# Fitting an antibody to glycine cleavage system protein H

How does a binder grip a surface that mixes small, mostly nonpolar side chains with an exposed tyrosine and charges of both signs? It has to cover the nonpolar parts closely without leaving buried polar groups unpaired. That is the problem posed by this site, built largely of strands and loops, on glycine cleavage system protein H from a Planctomycetota bacterium.

Target sequence: MAGDPPIATPADRHYERTRHVWAHRNADSGRVRIGIDALALESLGELAYVALRATGSSVARGESVGTLEAAKMTSDIATPIAGKIVARNDVVLGDPLAVNREPYGGGWLLELEPSAWEDDAAELVTGSDVAEWAAGEAARIAAEGRLD

Starting antibody Fv: VH: EVKLHQSGAELVNPGASVKISCKAPGYSVTGQLMEWVKQRPGHGLEWIGEIIAKIDYLNYNEKFKDKATFTADTSSNTAYMQLSSLTSDDSAVYYCAKFLFLYWGQGTTVTVSS VL: DIELTQSPSSMYASLGERVTITCKASQDIGTALNWFQQKPGKSPKTLIYHTDKLEDGVPSRFSGSGSGQDYSLIISSLEFEDMGIYYCLQFRTPPFTFGGGTKLELK

All structures and outcomes here are computed by prediction, and none is measured in an experiment. Residues are numbered sequentially along each chain, without an antibody numbering scheme. Each variant is built on and compared with the reference, the best design so far, which is initially the starting Fv.

## Variant 1

Problem: Heavy-chain I55 lies against target S64 and G66, while light-chain F91 and F96 meet target A48 and Y49, respectively. What follows from heavy-chain I55->N with light-chain F91->L/F96->R?

Solution: The modelled interaction gets much weaker, and no reliable pose emerges. Burying a charge beside target Y49 could be costly, but the three mutations cannot be judged separately.

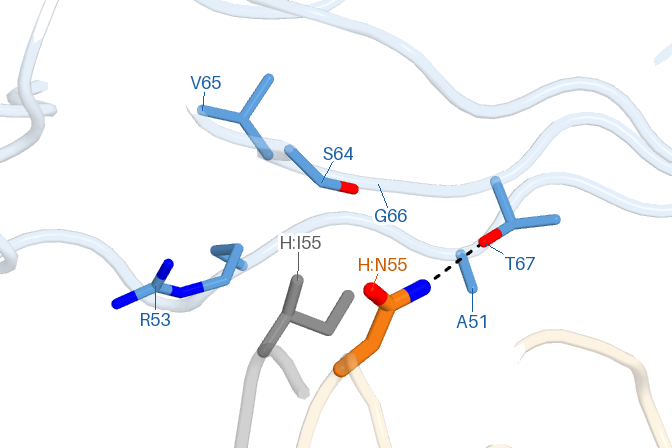
Heavy-chain I55->N near target S64 and G66, with the old side chain gray, the new one orange and target residues blue. Throughout, dashed lines are the polar contacts of just the one model drawn; a bond that most other predictions lack is treated as absent in the text.

## Variant 2

Problem: Heavy-chain Q32 touches target T74, heavy-chain Y57 hydrogen-bonds to target Y49 and touches A51, and heavy-chain L100 contacts target A48, Y49 and E69. How does Q32->P/Y57->F/L100->P fare?

Solution: The modelled interaction weakens greatly, leaving the binder's placement uncertain. Phenylalanine lacks the hydrogen-bonding hydroxyl, and either proline might distort its loop.

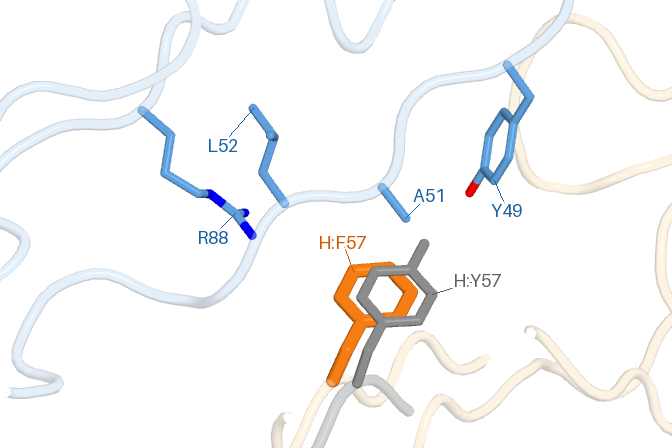
Heavy-chain Y57->F with target Y49, A51 and L52.

## Variant 3

Problem: Heavy-chain L33 rests against target Y49 and E69. What does L33->H do?

Solution: This mutation alone makes the modelled interaction much weaker, with no dependable pose. A rigid, polar ring probably fits beside the target tyrosine less well than leucine does.

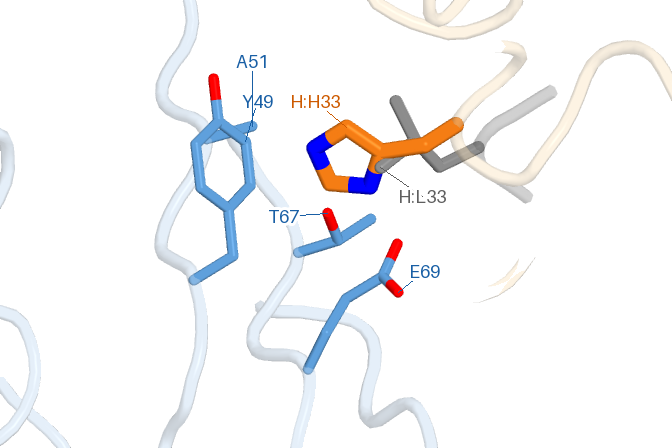
Heavy-chain L33->H with target Y49, T67 and E69.

## Variant 4

Problem: Heavy-chain Y57 hydrogen-bonds to target Y49 and lies against A51. What is the effect of Y57->H?

Solution: The modelled interaction gets stronger, and this variant becomes the reference. Histidine keeps both contacts. Heavy-chain K54 now reaches target S64, and heavy-chain I55 reaches target A51 and V65, while some contacts with target A48, Y49 and E69 elsewhere disappear. The smaller ring may let this loop settle closer, though the contacts do not clearly explain the gain.

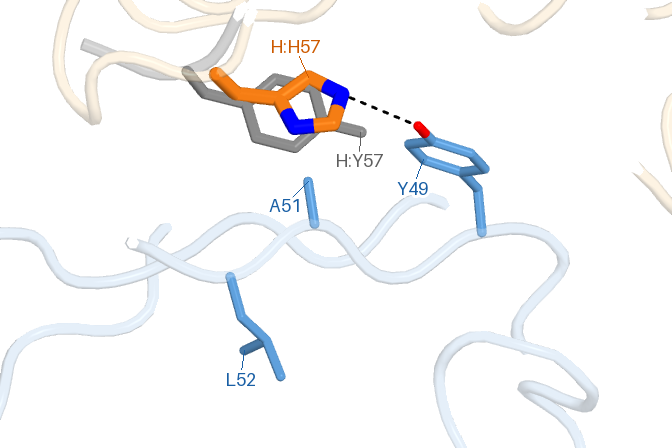
Heavy-chain Y57->H with target Y49, A51 and L52.

## Variant 5

Problem: Heavy-chain I52 touches target T67, heavy-chain I55 covers target A51 and S64 through G66, and heavy-chain F99 meets target K72 and T74. What comes of I52->Y/I55->S/F99->Q?

Solution: The modelled interaction strengthens, so all three mutations enter the reference. Heavy-chain Y52 spans target G66 and T67 and hydrogen-bonds to D76. Heavy-chain S55 keeps target S64 and V65, and heavy-chain Q99 hydrogen-bonds to the backbone of target K72 while still touching T74. These polar pairings plausibly outweigh losses such as the bond from heavy-chain H57 to target Y49, but no single mutation can take the credit.

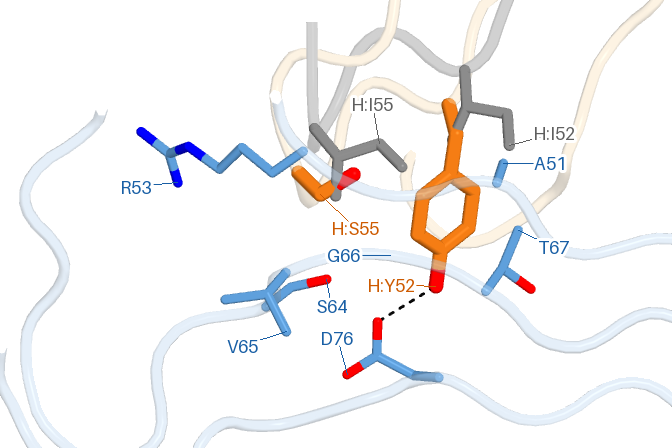
Heavy-chain I52->Y/I55->S with target S64, V65, G66, T67 and D76.

## Variant 6

Problem: Light-chain F91 contacts target A48. What does adding a hydroxyl through F91->Y do?

Solution: The modelled interaction stays about the same, and the reference is kept. The tyrosine only grazes target A48 and Y49, suggesting that this position contributes little directly.

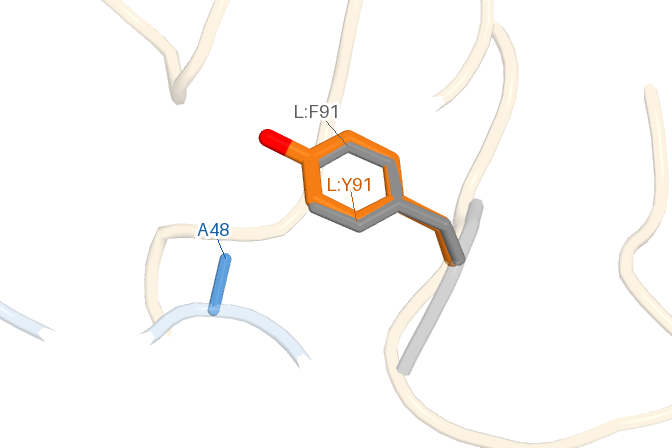
Light-chain F91->Y with target A48.

## Variant 7

Problem: Heavy-chain Y52 covers target G66 and T67 and bonds to D76. Heavy-chain Y103 just brushes target K72, and light-chain F91 touches target A48. How does heavy-chain Y52->D/Y103->F with light-chain F91->Y compare?

Solution: The modelled interaction becomes far weaker. Heavy-chain D52 hydrogen-bonds to target Y49 instead, heavy-chain F103 has no lasting contact, and light-chain Y91 touches target A48. Heavy-chain K54 also loses target S64 and D76. The aspartate is the likeliest culprit, being short and charged like target D76, though it is not tested alone.

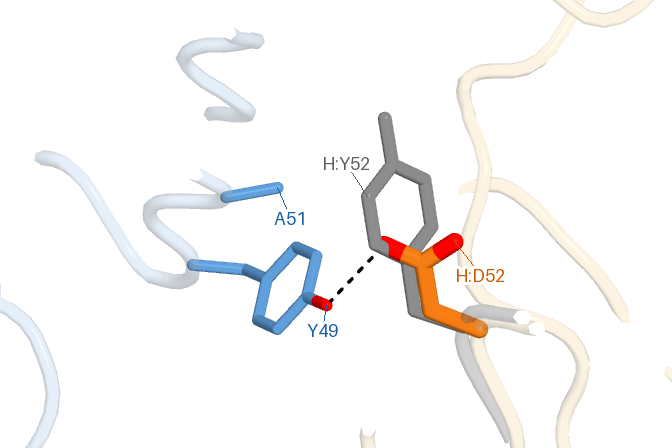
Heavy-chain Y52->D with target Y49 and A51, the old binder superimposed on the new pose.

## Variant 8

Problem: Heavy-chain H57 touches target A51, light-chain H50 meets target A48 and A71, and light-chain F91 meets target A48. What happens with heavy-chain H57->Y and light-chain H50->Y/F91->Y?

Solution: The modelled interaction gets stronger, and the reference takes all three mutations. Heavy-chain Y57 hydrogen-bonds to target Y49 and contacts A51 and L52. Light-chain Y50 keeps both alanines and adds a hydrogen bond to target E46, while light-chain Y91 only skims the surface. Longer reach at the first two positions may help, but their shares are unresolved. Since histidine at heavy-chain 57 was favored earlier, the preferred ring may depend on its neighbors.

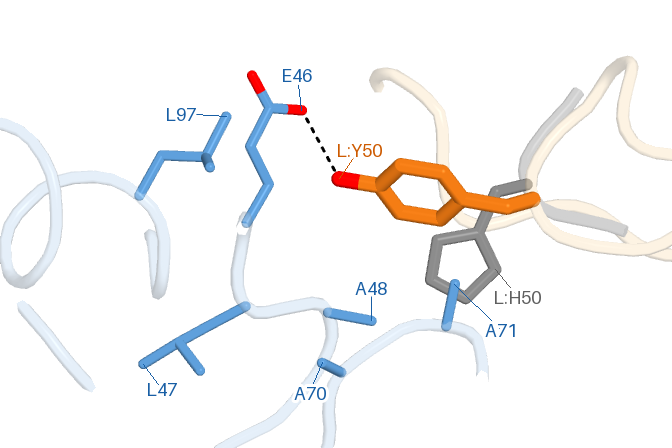
Light-chain H50->Y with target E46, A48 and A71.

## Variant 9

Problem: Heavy-chain D56 forms a salt bridge with target R53. What is the result of D56->G?

Solution: The modelled interaction is essentially unchanged, and the reference stands. Glycine makes no persistent contact, so the bridge seems to add little, perhaps because water solvates these charges about as well as they satisfy each other.

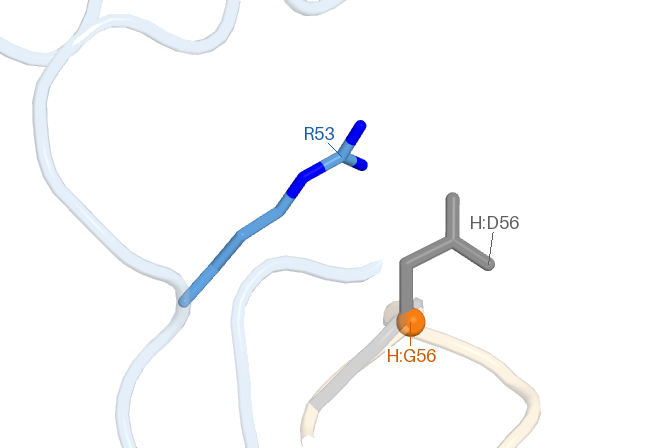
Heavy-chain D56->G with target R53.

## Variant 10

Problem: Heavy-chain S55 touches target S64 and V65 and makes a backbone hydrogen bond with R53. What does the extra methyl of S55->T do?

Solution: The modelled interaction gets weaker. Threonine touches all three residues but loses the hydrogen bond. The heavy-chain D56 bridge to target R53 and the heavy-chain Y57 contact with target L52 also go. The branched side chain probably nudges the loop out of its close fit.

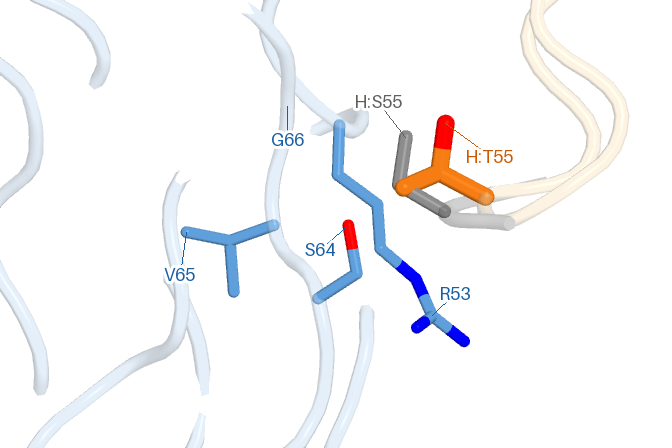
Heavy-chain S55->T with target R53, S64 and V65.

## Variant 11

Problem: Heavy-chain L33 still lies against target Y49 and E69. How does L33->H behave in the current reference?

Solution: The modelled interaction weakens. Histidine hydrogen-bonds to target T67 and E69 but gives up Y49. The bonds from heavy-chain Q99 to target K72 and from light-chain Y50 to target E46 vanish too. As in variant 3, leucine seems to fit better, and new hydrogen bonds apparently cannot repay the lost fit.

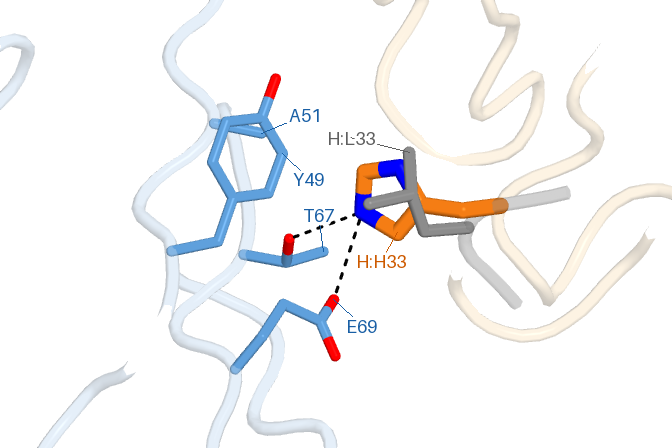
Heavy-chain L33->H with target Y49, T67 and E69.

## Variant 12

Problem: Light-chain Y49, a framework residue, lies against target A71 and K72. What follows from Y49->L?

Solution: The modelled interaction gets much weaker. Leucine holds no stable contact, the binder shifts, and both the light-chain E55 salt bridge to target K72 and the light-chain Y50 bond to target E46 are lost. The broad ring likely supports the target lysine and helps orient the binder.

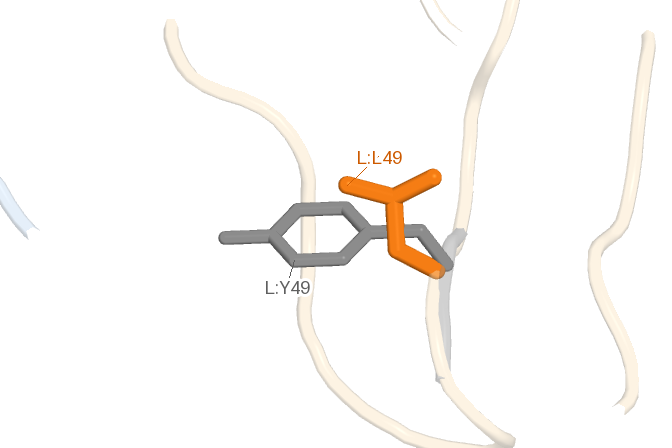
Light-chain Y49->L, the old binder superimposed on the new pose, with no target residue near enough to draw.

## Variant 13

Problem: Heavy-chain Y57 contacts target Y49, A51 and L52. Light-chain Y50 contacts target E46, A48 and A71, and light-chain F96 meets target Y49. What does heavy-chain Y57->E with light-chain Y50->A/F96->Y give?

Solution: A much weaker modelled interaction results, without a trustworthy pose. Two rings disappear and a charge arrives beside a nonpolar patch, but which change matters most is unknown.

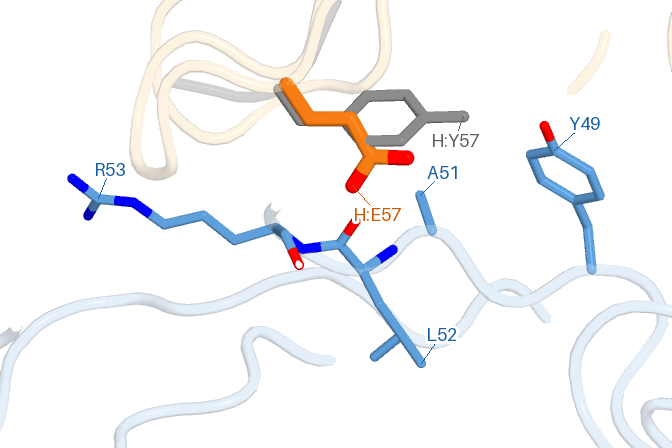
Heavy-chain Y57->E with target Y49, A51 and L52, the variant superimposed on the reference pose.

## Variant 14

Problem: Heavy-chain Y52 engages target G66, T67 and D76, heavy-chain L100 meets target Y49 and E69, and light-chain Y50 meets target E46, A48 and A71. How does heavy-chain Y52->H/L100->Y with light-chain Y50->W fare?

Solution: The modelled interaction weakens sharply, and no pose is well defined. The two larger side chains may crowd the interface, or histidine may fall short of target D76.

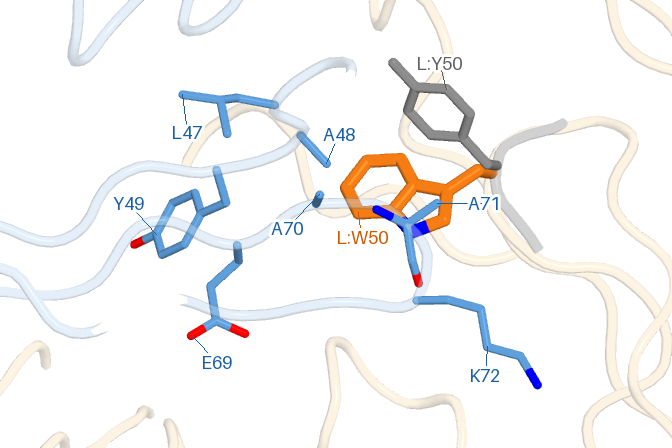
Light-chain Y50->W with target A48, A71 and K72, the variant superimposed on the reference pose.

## Variant 15

Problem: Heavy-chain K54 touches target S64 and forms a salt bridge with D76. Heavy-chain D56 pairs with target R53, and heavy-chain Y57 contacts target Y49, A51 and L52. What comes of K54->Y/D56->N/Y57->P?

Solution: The modelled interaction is far weaker. Heavy-chain Y54 and P57 have no steady partners, N56 hardly reaches target R53, and heavy-chain S55 leaves target S64 and V65. A new bond from heavy-chain N59 to target Y49 does not compensate. Since heavy-chain 56 tolerates glycine, the other two mutations are the likelier causes.

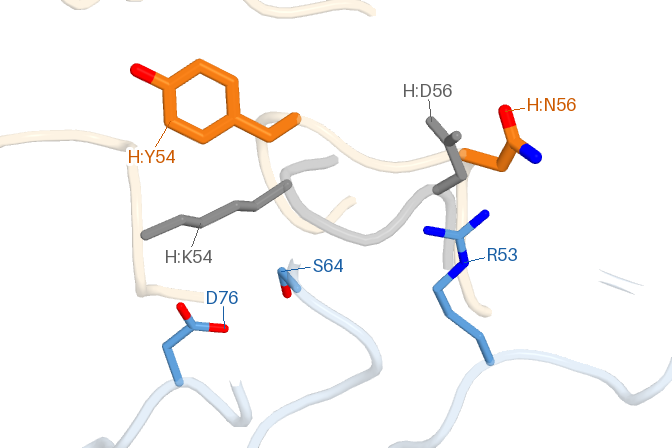
Heavy-chain K54->Y/D56->N with target R53, S64 and D76.

## Variant 16

Problem: Heavy-chain L100 sits against target Y49 and E69. What does L100->P do on its own?

Solution: The modelled interaction gets much weaker. Proline keeps no regular contact, the binder moves, and the bonds from heavy-chain Q99 to target K72 and light-chain Y50 to target E46 break. Proline probably both removes nonpolar cover and bends the loop, which could also account for variant 2.

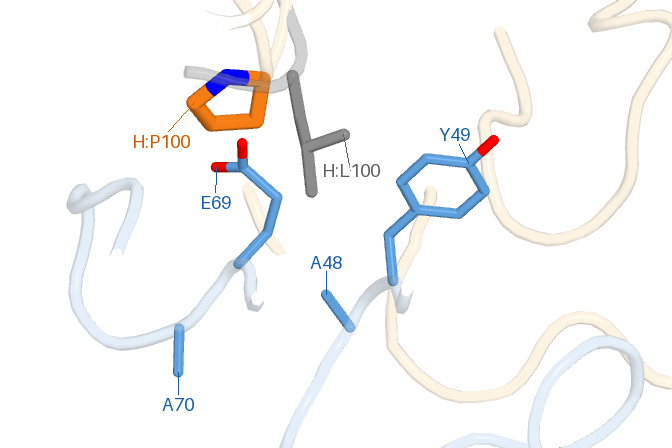
Heavy-chain L100->P with target A48, Y49 and E69.

## Variant 17

Problem: Light-chain Y50 hydrogen-bonds to target E46 and covers A48 and A71. What is the effect of Y50->N?

Solution: The modelled interaction holds about level, and the reference stays. Asparagine only brushes target A71, so the ring and its hydrogen bond appear dispensable. The contacts do not explain why losing them costs so little.

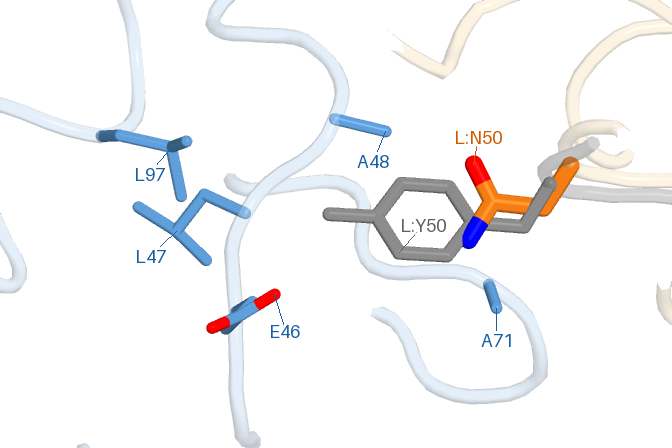
Light-chain Y50->N with target E46, A48 and A71.

## What this target favors

The best design is variant 8, with a confidently predicted interface and a much stronger modelled interaction than the start. It carries heavy-chain I52->Y/I55->S/F99->Q and light-chain H50->Y/F91->Y, with heavy-chain 57 back at tyrosine.

Final sequence: VH: EVKLHQSGAELVNPGASVKISCKAPGYSVTGQLMEWVKQRPGHGLEWIGEIYAKSDYLNYNEKFKDKATFTADTSSNTAYMQLSSLTSDDSAVYYCAKQLFLYWGQGTTVTVSS VL: DIELTQSPSSMYASLGERVTITCKASQDIGTALNWFQQKPGKSPKTLIYYTDKLEDGVPSRFSGSGSGQDYSLIISSLEFEDMGIYYCLQYRTPPFTFGGGTKLELK

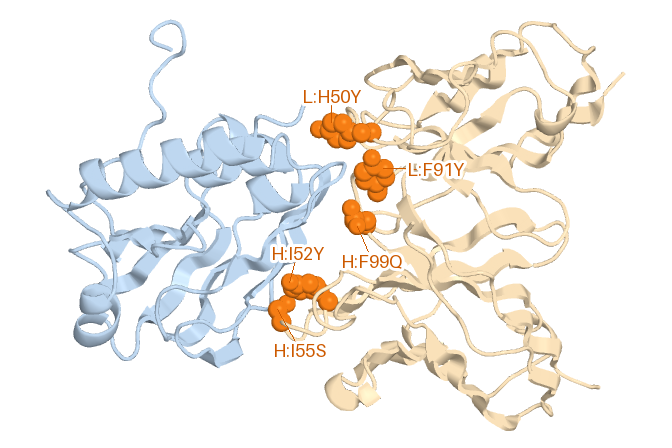
The final complex, with the target pale blue, the binder pale orange and side chains that differ from the start shown as orange spheres.

The predictions favor nonpolar cover around target Y49 and E69, supplied by leucines at heavy-chain 33 and 100. Light-chain F96 also borders target Y49, while heavy-chain E50 and Y57 hydrogen-bond to it. At heavy-chain 57, a ring capable of hydrogen bonding does well, with tyrosine or histidine favored according to context.

At target A71 and K72, the predictions favor the aromatic light-chain Y49, accompanied by the acidic light-chain E55 and D56 and the backbone-bonding heavy-chain Q99. Along target S64 to T67 and at D76, they favor a small serine at heavy-chain 55, a long tyrosine at 52 and a positive lysine at 54, although the last two are never changed alone.

Heavy-chain 56 and light-chain 50 and 91 tolerate the single substitutions tried, so a visible contact need not be an important one. The predictions argue most clearly against histidine at heavy-chain 33, proline at heavy-chain 100, threonine in place of heavy-chain S55, and leucine in place of light-chain Y49.